Shikimate kinase phosphorylates shikimate on the route to the aromatic amino acids, and the enzyme from Vagococcus served here as the target for an 86-residue helical minibinder.

Target sequence: MNDGIVLVGFMGSGKSSVAQALSQQTSLPVVDLDRLIETTTGQTIPTIFSTQGEREFRHIETTCLRQVINMPAIISTGGGIVLSEENRHILKASFKTVVWLQADFDTYYKRITEDKQNSRPIANQSSKNDLAKIEQERRVLYEAVADVVIDVSKLTVNQIASQMLESIVK

Starting binder: MPIIREFEEDEDPGELSDEELAERQERFLRELRERLPRMSVEEKERELAEDVADFMERFNLGEMSGMQMYMFDRAVDELVDAILAR

The predicted pose of the binder on its target:
């Protein structure tokens, strides 16, 4: 059976750490899609953006996703993988279980900013609102591809992996 | 704070070319990965908060390029994964 898991989620959701824990519990290999892109092209992703642009990066990303989507593996993805319609189609058509590692935005925002009361004279509320808009737009896309949603806010990496495996019939 | 060493204090990263941003990001990530094993969880959490605040101050989140968004995504992911790993 050529099953496995694809992890999707906003930046900071712990996709790489959860992938490693799943690998240890299932003995499936981890494929980090961003690293696959870099090894396949011989370029760093920032260099691909700077020399070829985002459209070409997304085409390369799609090509790499197609190469691995049918292999028995745990695929860790970049937060922007769902921005491509073709990638969403590939994920939805796949036999892999797509798992969205989710956190509530306000909890997420406090976590990444809590130890700094911002004393700087910038429009922090405006920047927070812009980040919330980005996150909300991505939520719609993660929801569209996900088979399983796991709230990562209160769980350890190993607990997330165990809960995920209990949710998957495979 | 270690995160600011990739940009001068008064530098506007929004005025840098994508090639310059790519070079800065690659250097930042390389140096971060060297420091992470020696950092406590509290130091990692402070670094994460500082990097997010610095990014939000220096970049216009409403008009980010794909490159700028990738830089933000990658830095946050590296630090959160390091925090989760202990």
């Amino acid at each position: 059976m050529n099953d496995g898991i694809v992890l999707v989620g906003f930046m900071g959701s712990g996709k790489s750490s959860v992938a490693q824990a799943l690998s240890q519990q299932t003995s499936l290999p981890v494929v980090d899609l961003d690293r696959l892109i870099e090894t396949t092209t011989g370029q760093t992703i920032p260099t691909i953006f700077s020399t070829q642009g985002e459209r070409e990066f997304r085409h390369i990303e799609t090509t790499c996703l197609r190469q691995v989507i049918n292999m028995p593996a745990i695929i860790s993805t970049g937060g922007g993988i769902v921005l491509s319609e073709e990638n969403r189609h590939i994920l939805k058509a796949s036999f892999k279980t797509v798992v969205w590692l989710q956190a509530d935005f306000d909890t997420y925002y406090k976590r990444i900013t809590e130890d700094k009361q911002n004393s700087r004279p910038i429009a922090n509320q405006s920047s927070k609102n812009d980040l919330a808009k980005i996150e909300q737009e991505r939520r719609v896309l993660y929801e569209a591809v996900a088979d399983v949603v796991i709230d990562v806010s209160k769980l350890t990496v190993n607990q997330i992996a165990s809960q995920m495996l209990e949710s998957i019939v495979k | 704070m270690p995160i600011i060493r990739e940009f001068e204090e008064d530098e506007d990263p929004g005025e840098l070319s994508d090639e310059e941003l790519a070079e800065r990001q690659e250097r930042f990530l390389r140096e971060l990965r060297e420091r992470l094993p020696r950092m406590s969880v509290e130091e990692k959490e402070r670094e994460l908060a500082e990097d997010v605040a610095d990014f939000m101050e220096r970049f216009n989140l409403g008009e980010m390029s794909g490159m700028q968004m990738y830089m933000f995504d990658r830095a946050v992911d590296e630090l959160v994964d390091a925090i989760l790993a202990r």

The site on the target spanned the loop from Phe10 to Gly14 and the adjoining Lys15 to Ser17, a patch around Pro46 and Phe49, and helical surfaces bearing Tyr109, Ile112, Asp130 and Arg138. All structures and outcomes described here were computed, and none was measured. Each mutant was built on and compared with the reference, the best design up to that point.

The M56E+F72M mutant looked like a step backward in the predictions. In the binder's second helix, Glu56 replaced methionine's nonpolar contact with target Tyr109 by a hydrogen bond, while in the third, Met72 met target Met11 as phenylalanine had. The contacts offered no clear cause.

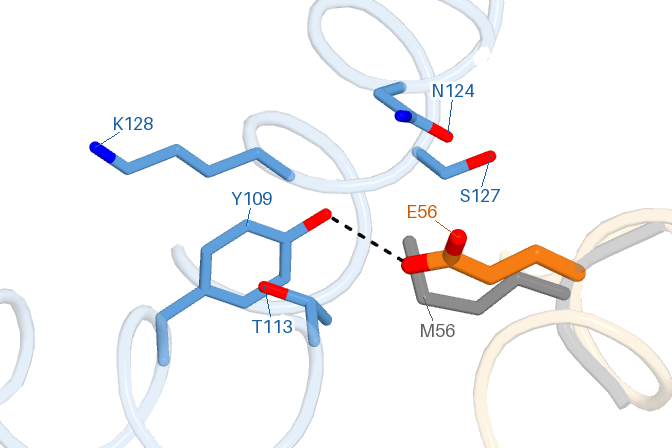
M56E near target Tyr109 and Ser127, with the old side chain in gray, the new one in orange and target residues in blue. Here and below, any dashes link polar atoms that lie close in one sampled model; only those that persist from model to model count as bonds in the text.

According to the model, A49G+A53L+L61E appeared to compromise binding severely. Leu53 reached target Thr113 and Arg120, but Gly49 gave up alanine's contact with Thr113. In the binder's loop, Glu61 lost leucine's hold on target Ser127, Asp130 and Leu131, perhaps because a carboxylate was unwelcome beside Asp130.

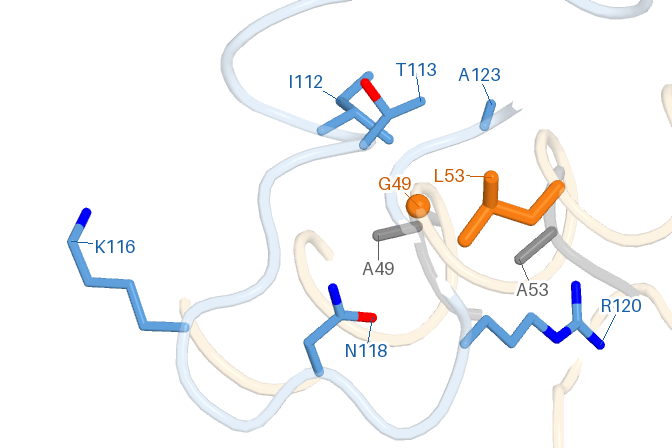
A53L and A49G near target Ile112, Thr113 and Arg120.

Introducing D18E+M56E into the binder lowered its predicted affinity. Glu56 again hydrogen-bonded to target Tyr109, but Glu18, in the first helix, only grazed target Ser50, against which aspartate had rested. Binder Leu61 and Met69 also lost contacts.

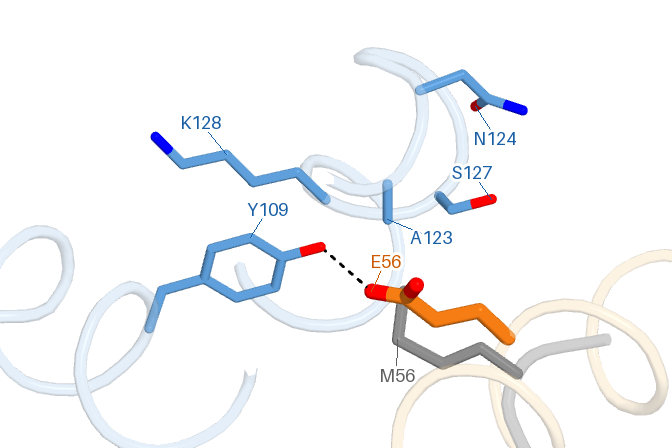
M56E near target Tyr109, Asn124 and Ser127.

The E15G+Q25F+M56E mutant looked like an improvement in the predictions and became the reference. Binder position 15 had no lasting target contact before or after. Phe25 replaced glutamine against target Pro46, plausibly a better match, since aromatic rings stack well on proline. Glu56 formed the same bond as in the earlier mutants, which pointed toward the other swaps without isolating either.

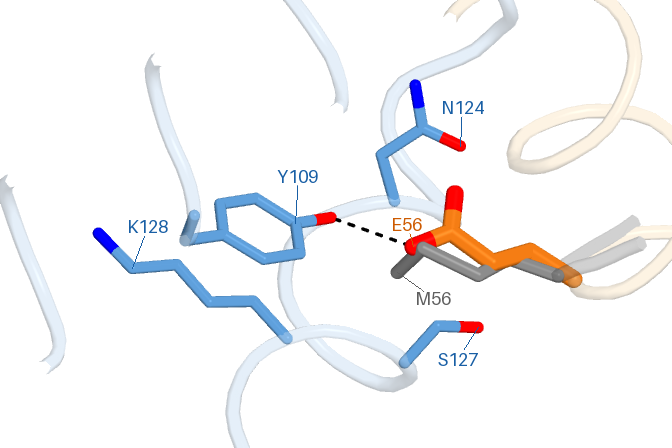
M56E beside target Tyr109 and Ser127.

In the model, E26F+R46N+L84A appeared to weaken binding sharply. Phe26 still touched target Pro46 but could not make glutamate's hydrogen bonds to Thr44 and Thr47, and binder Phe25 left the proline. Asn46 contacted target Lys116 where arginine had met Asp115, and Ala84 scarcely reached the target's Ser17 and Val157, which leucine had covered.

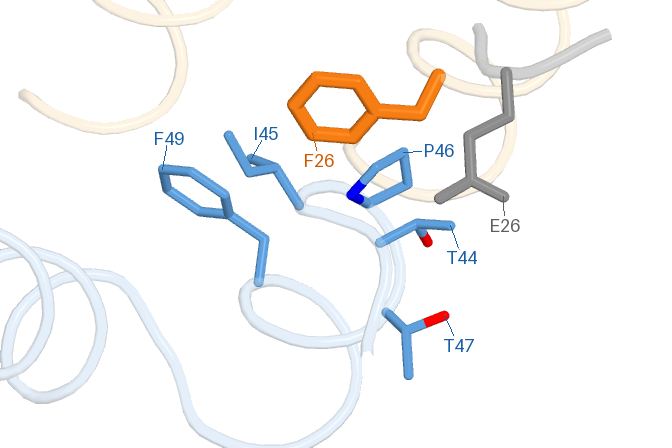
E26F near target Thr44, Pro46 and Thr47.

Introducing A22E+E56Q reduced the computed affinity. Gln56 retained the bond to target Tyr109, and Glu22 added hydrogen bonds to target Thr47 and Ser50 to alanine's contact with Pro46. Binder Glu26, however, lost a bond to Thr47, suggesting that the neighboring glutamates competed.

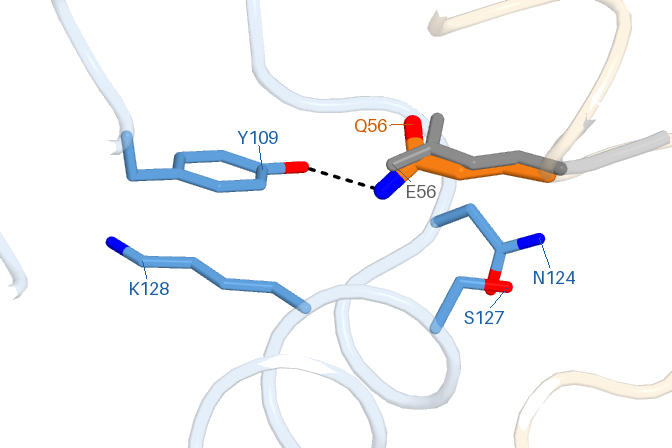
E56Q near target Tyr109 and Ser127.

The E56I+G66L+A85Q mutant was predicted to be a step backward. Ile56 could not hydrogen-bond to target Tyr109 and only brushed Ser127. In the third helix, Leu66 brought a nonpolar group against the target's acidic Glu54, probably a poor substitute for the lost bond, while Gln85 stayed as peripheral as alanine.

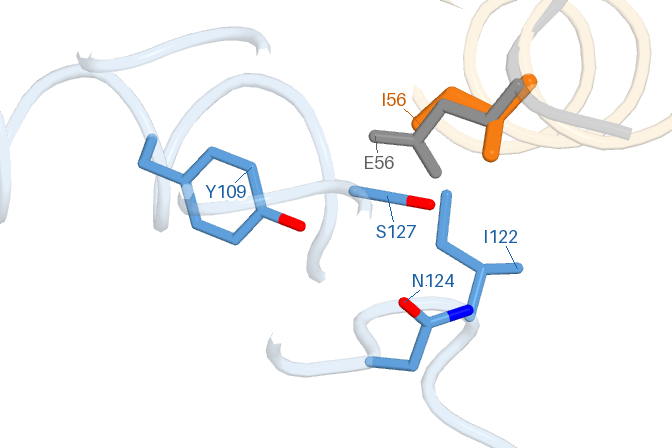
E56I near target Tyr109, Ile122 and Ser127.

By the model's account, A22E+A53K+L84Y appeared to compromise binding. Glu22 again bonded to target Thr47 and Ser50, and Tyr84 kept leucine's contacts while adding a hydrogen bond to target Arg111. Lys53 lost alanine's contact with target Arg120, possibly through repulsion between like charges.

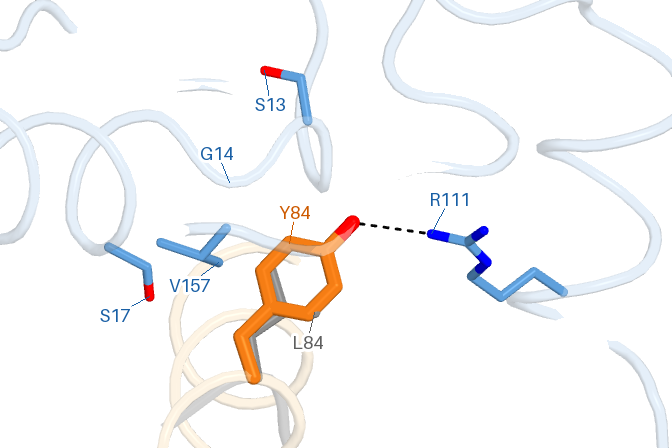
L84Y near target Gly14, Ser17, Arg111 and Val157.

Introducing E26D+M67R greatly lowered the predicted affinity, and the binder shifted on the target. Asp26, one methylene shorter than glutamate, lost the bonds to target Thr44 and Thr47. Arg67, in the third helix, placed a charged residue against the nonpolar Pro46 and Phe49 of the target, where methionine had met Phe49 and Ser50. Either change could have unsettled the pose.

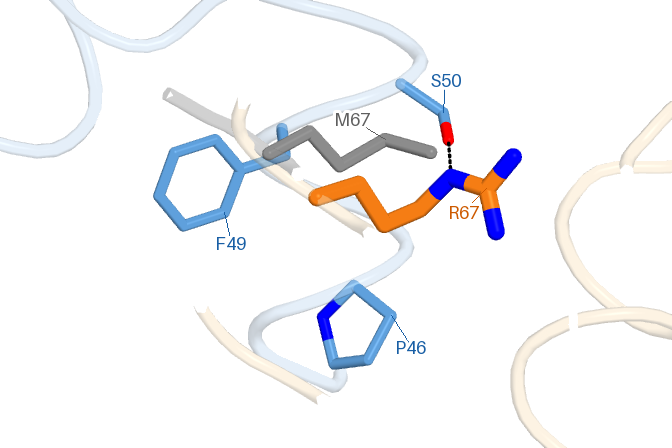
M67R near target Pro46, Phe49 and Ser50.

The M67L+F72M mutant looked like a gain in the predictions and was carried forward as the reference. Leu67 exchanged methionine's contact with target Ser50 for Pro46 and kept Phe49, reaching the same pair as arginine but with a wholly nonpolar side chain. Met72 preserved phenylalanine's contacts with target Met11 and Leu131. Better hydrophobic matching at position 67 was plausible, though the swaps were not separated.

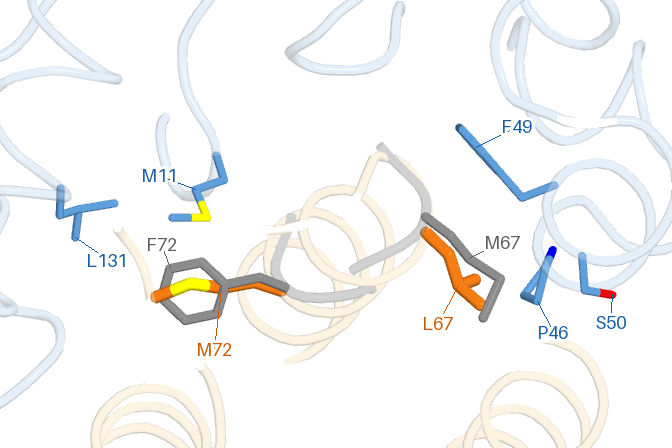
M67L and F72M near target Met11, Pro46, Phe49 and Leu131.

In the calculations, A22S+E56Q+Y70L appeared to impair binding. Ser22 added hydrogen bonds to the target backbone at Pro46 and Thr47, Gln56 kept the bond to target Tyr109, and Leu70 met target Ile45, Pro46 and Phe49 as tyrosine had. The losses lay in the binder's loop, where Leu61 left target Ser127 and Gly62 lost its backbone bond to target Asp130.

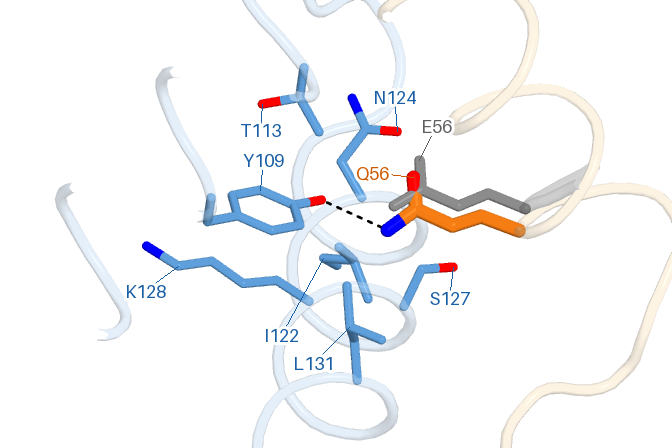
E56Q near target Tyr109, Ser127 and Leu131.

Introducing E56D+M64F cut the computed affinity substantially. Asp56 still bonded to target Tyr109 and also engaged the backbone of Asp130 and Leu131, while Phe64, in the binder's loop, pressed on those residues and on Ile134, which methionine had only skimmed. Binder Leu48 and Ala49 lost their respective contacts with target Ile112 and Thr113, so the new interactions may have displaced the second helix.

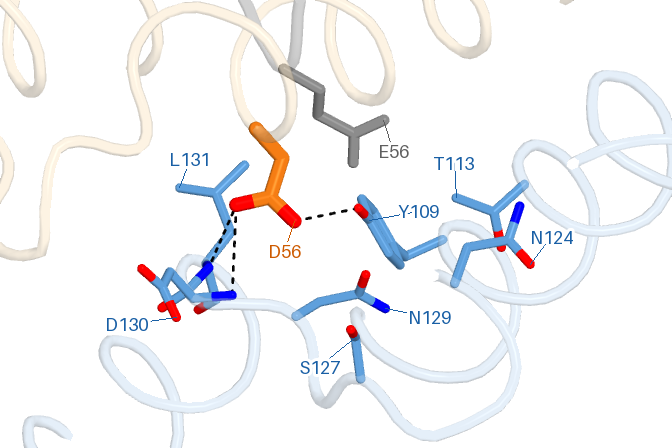
E56D near target Tyr109, Asp130 and Leu131.

The G62A+V80A mutant looked essentially neutral in the predictions, and the reference was retained. Ala62 lost glycine's backbone bond to target Asp130, and Ala80 lay against target Gly12 as valine had. Binder Leu84 also left target Ser17 and Val157, suggesting that neither its contacts nor the loop bond were indispensable.

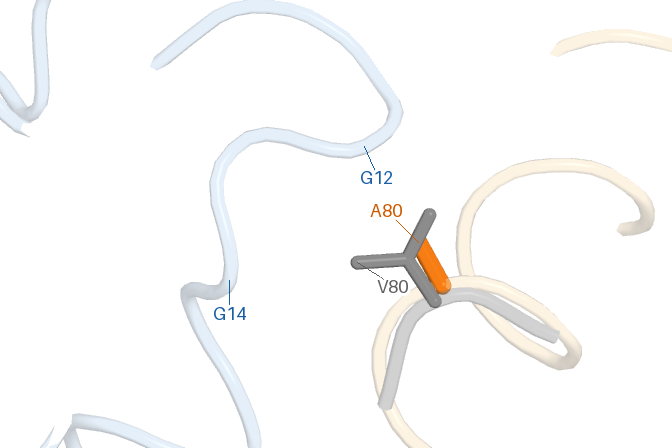
V80A near target Gly12 and Gly14.

According to the model, E26I+D73N appeared to compromise binding heavily. Ile26 stayed against target Thr44 and Pro46 but lacked glutamate's hydrogen bonds. In the third helix, neutral Asn73 still touched target Met11 but forfeited the salt bridge to Arg138, and binder Asp77 lost its own to target Lys15. Polar anchors thus disappeared from two helices at once.

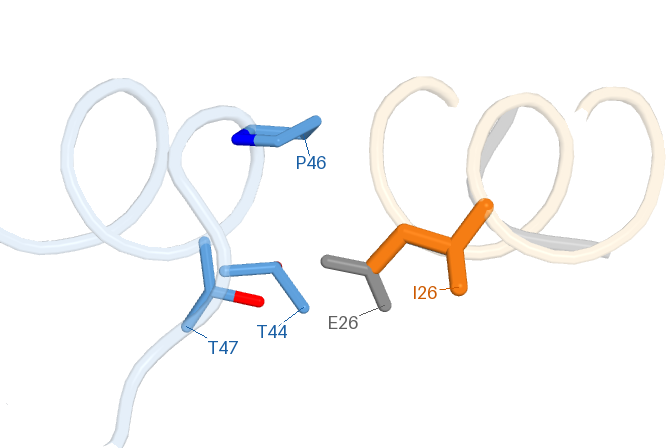
E26I near target Thr44, Pro46 and Thr47.

Introducing E19D+E45M lowered the predicted affinity markedly. Both binder glutamates had been marginal to the interface; Asp19 gained a hydrogen bond to target Ser50, and Met45 only grazed target Arg111 and Ile112. Further along the second helix, Ala49, Val52 and Glu56 lost their respective interactions with target Thr113, Ile112 and Tyr109. Why such peripheral swaps had this effect was unclear.

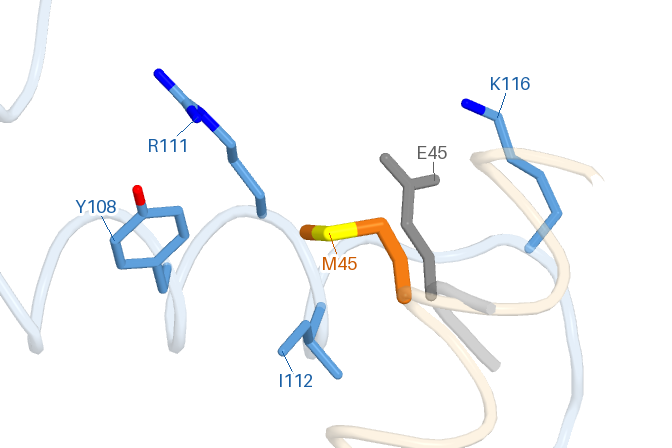
E45M near target Arg111, Ile112 and Lys116.

The E42R+Y70F+D81M mutant looked like a large step backward in the predictions. Arg42, in the second helix, gained a salt bridge to target Asp115 and a hydrogen bond to Gln117, and Phe70 kept tyrosine's nonpolar contacts. Met81, however, lost aspartate's hydrogen bonds to the side chain and backbone of target Ser17. The second helix also shed the same interactions as in the preceding mutant.

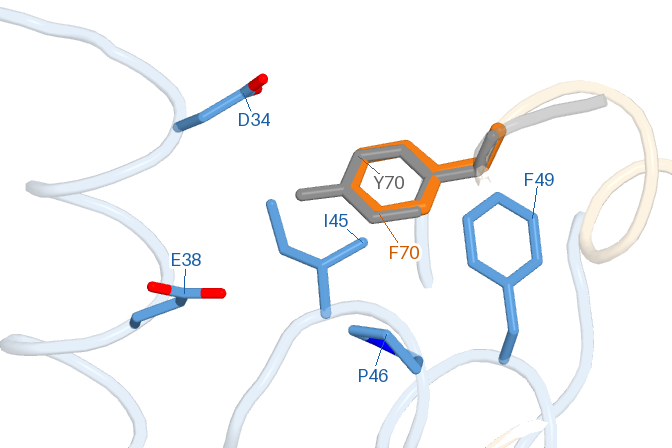
Y70F near target Ile45, Pro46 and Phe49.

The best design overall carried E15G+Q25F+M56E+M67L+F72M. It was predicted to bind far better than the starting design, with a confidently modelled interface.

Final binder: MPIIREFEEDEDPGGLSDEELAERFERFLRELRERLPRMSVEEKERELAEDVADFEERFNLGEMSGLQMYMMDRAVDELVDAILAR

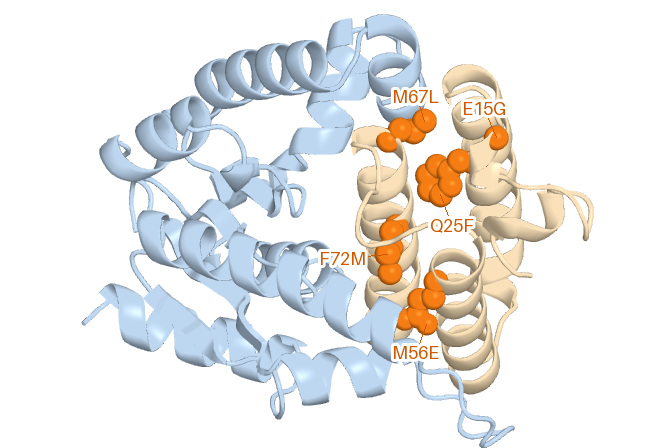
The final complex, with the target in pale blue, the binder in pale orange and side chains differing from the start as orange spheres.

Taken together, the predictions favored a binder that combined precisely placed acidic groups with nonpolar cover, although the combined swaps left individual contributions uncertain. Binder Glu26 bonded to target Thr44 and Thr47, and every mutant replacing it, even with aspartate, fared far worse. In the third helix, Asp73, Asp77 and Asp81 engaged target Arg138, Lys15 and Ser17, respectively. Glutamate at binder position 56 supplied a bond to target Tyr109, though that bond alone never ensured a gain.

Nonpolar or aromatic side chains were favored at binder positions 25, 67 and 70 around target Pro46 and Phe49, at 69, 72 and 76 over target Met11, at 48, 49 and 52 along target Ile112 and Thr113, and at 61 beside target Ser127 and Asp130. Binder positions 62 and 80 tolerated alanine together. The predictions argued against removing the acidic anchors, placing charge at binder positions 53, 61 or 67, replacing Ala22 with a polar residue, and adding contacts at the expense of the second helix's existing fit.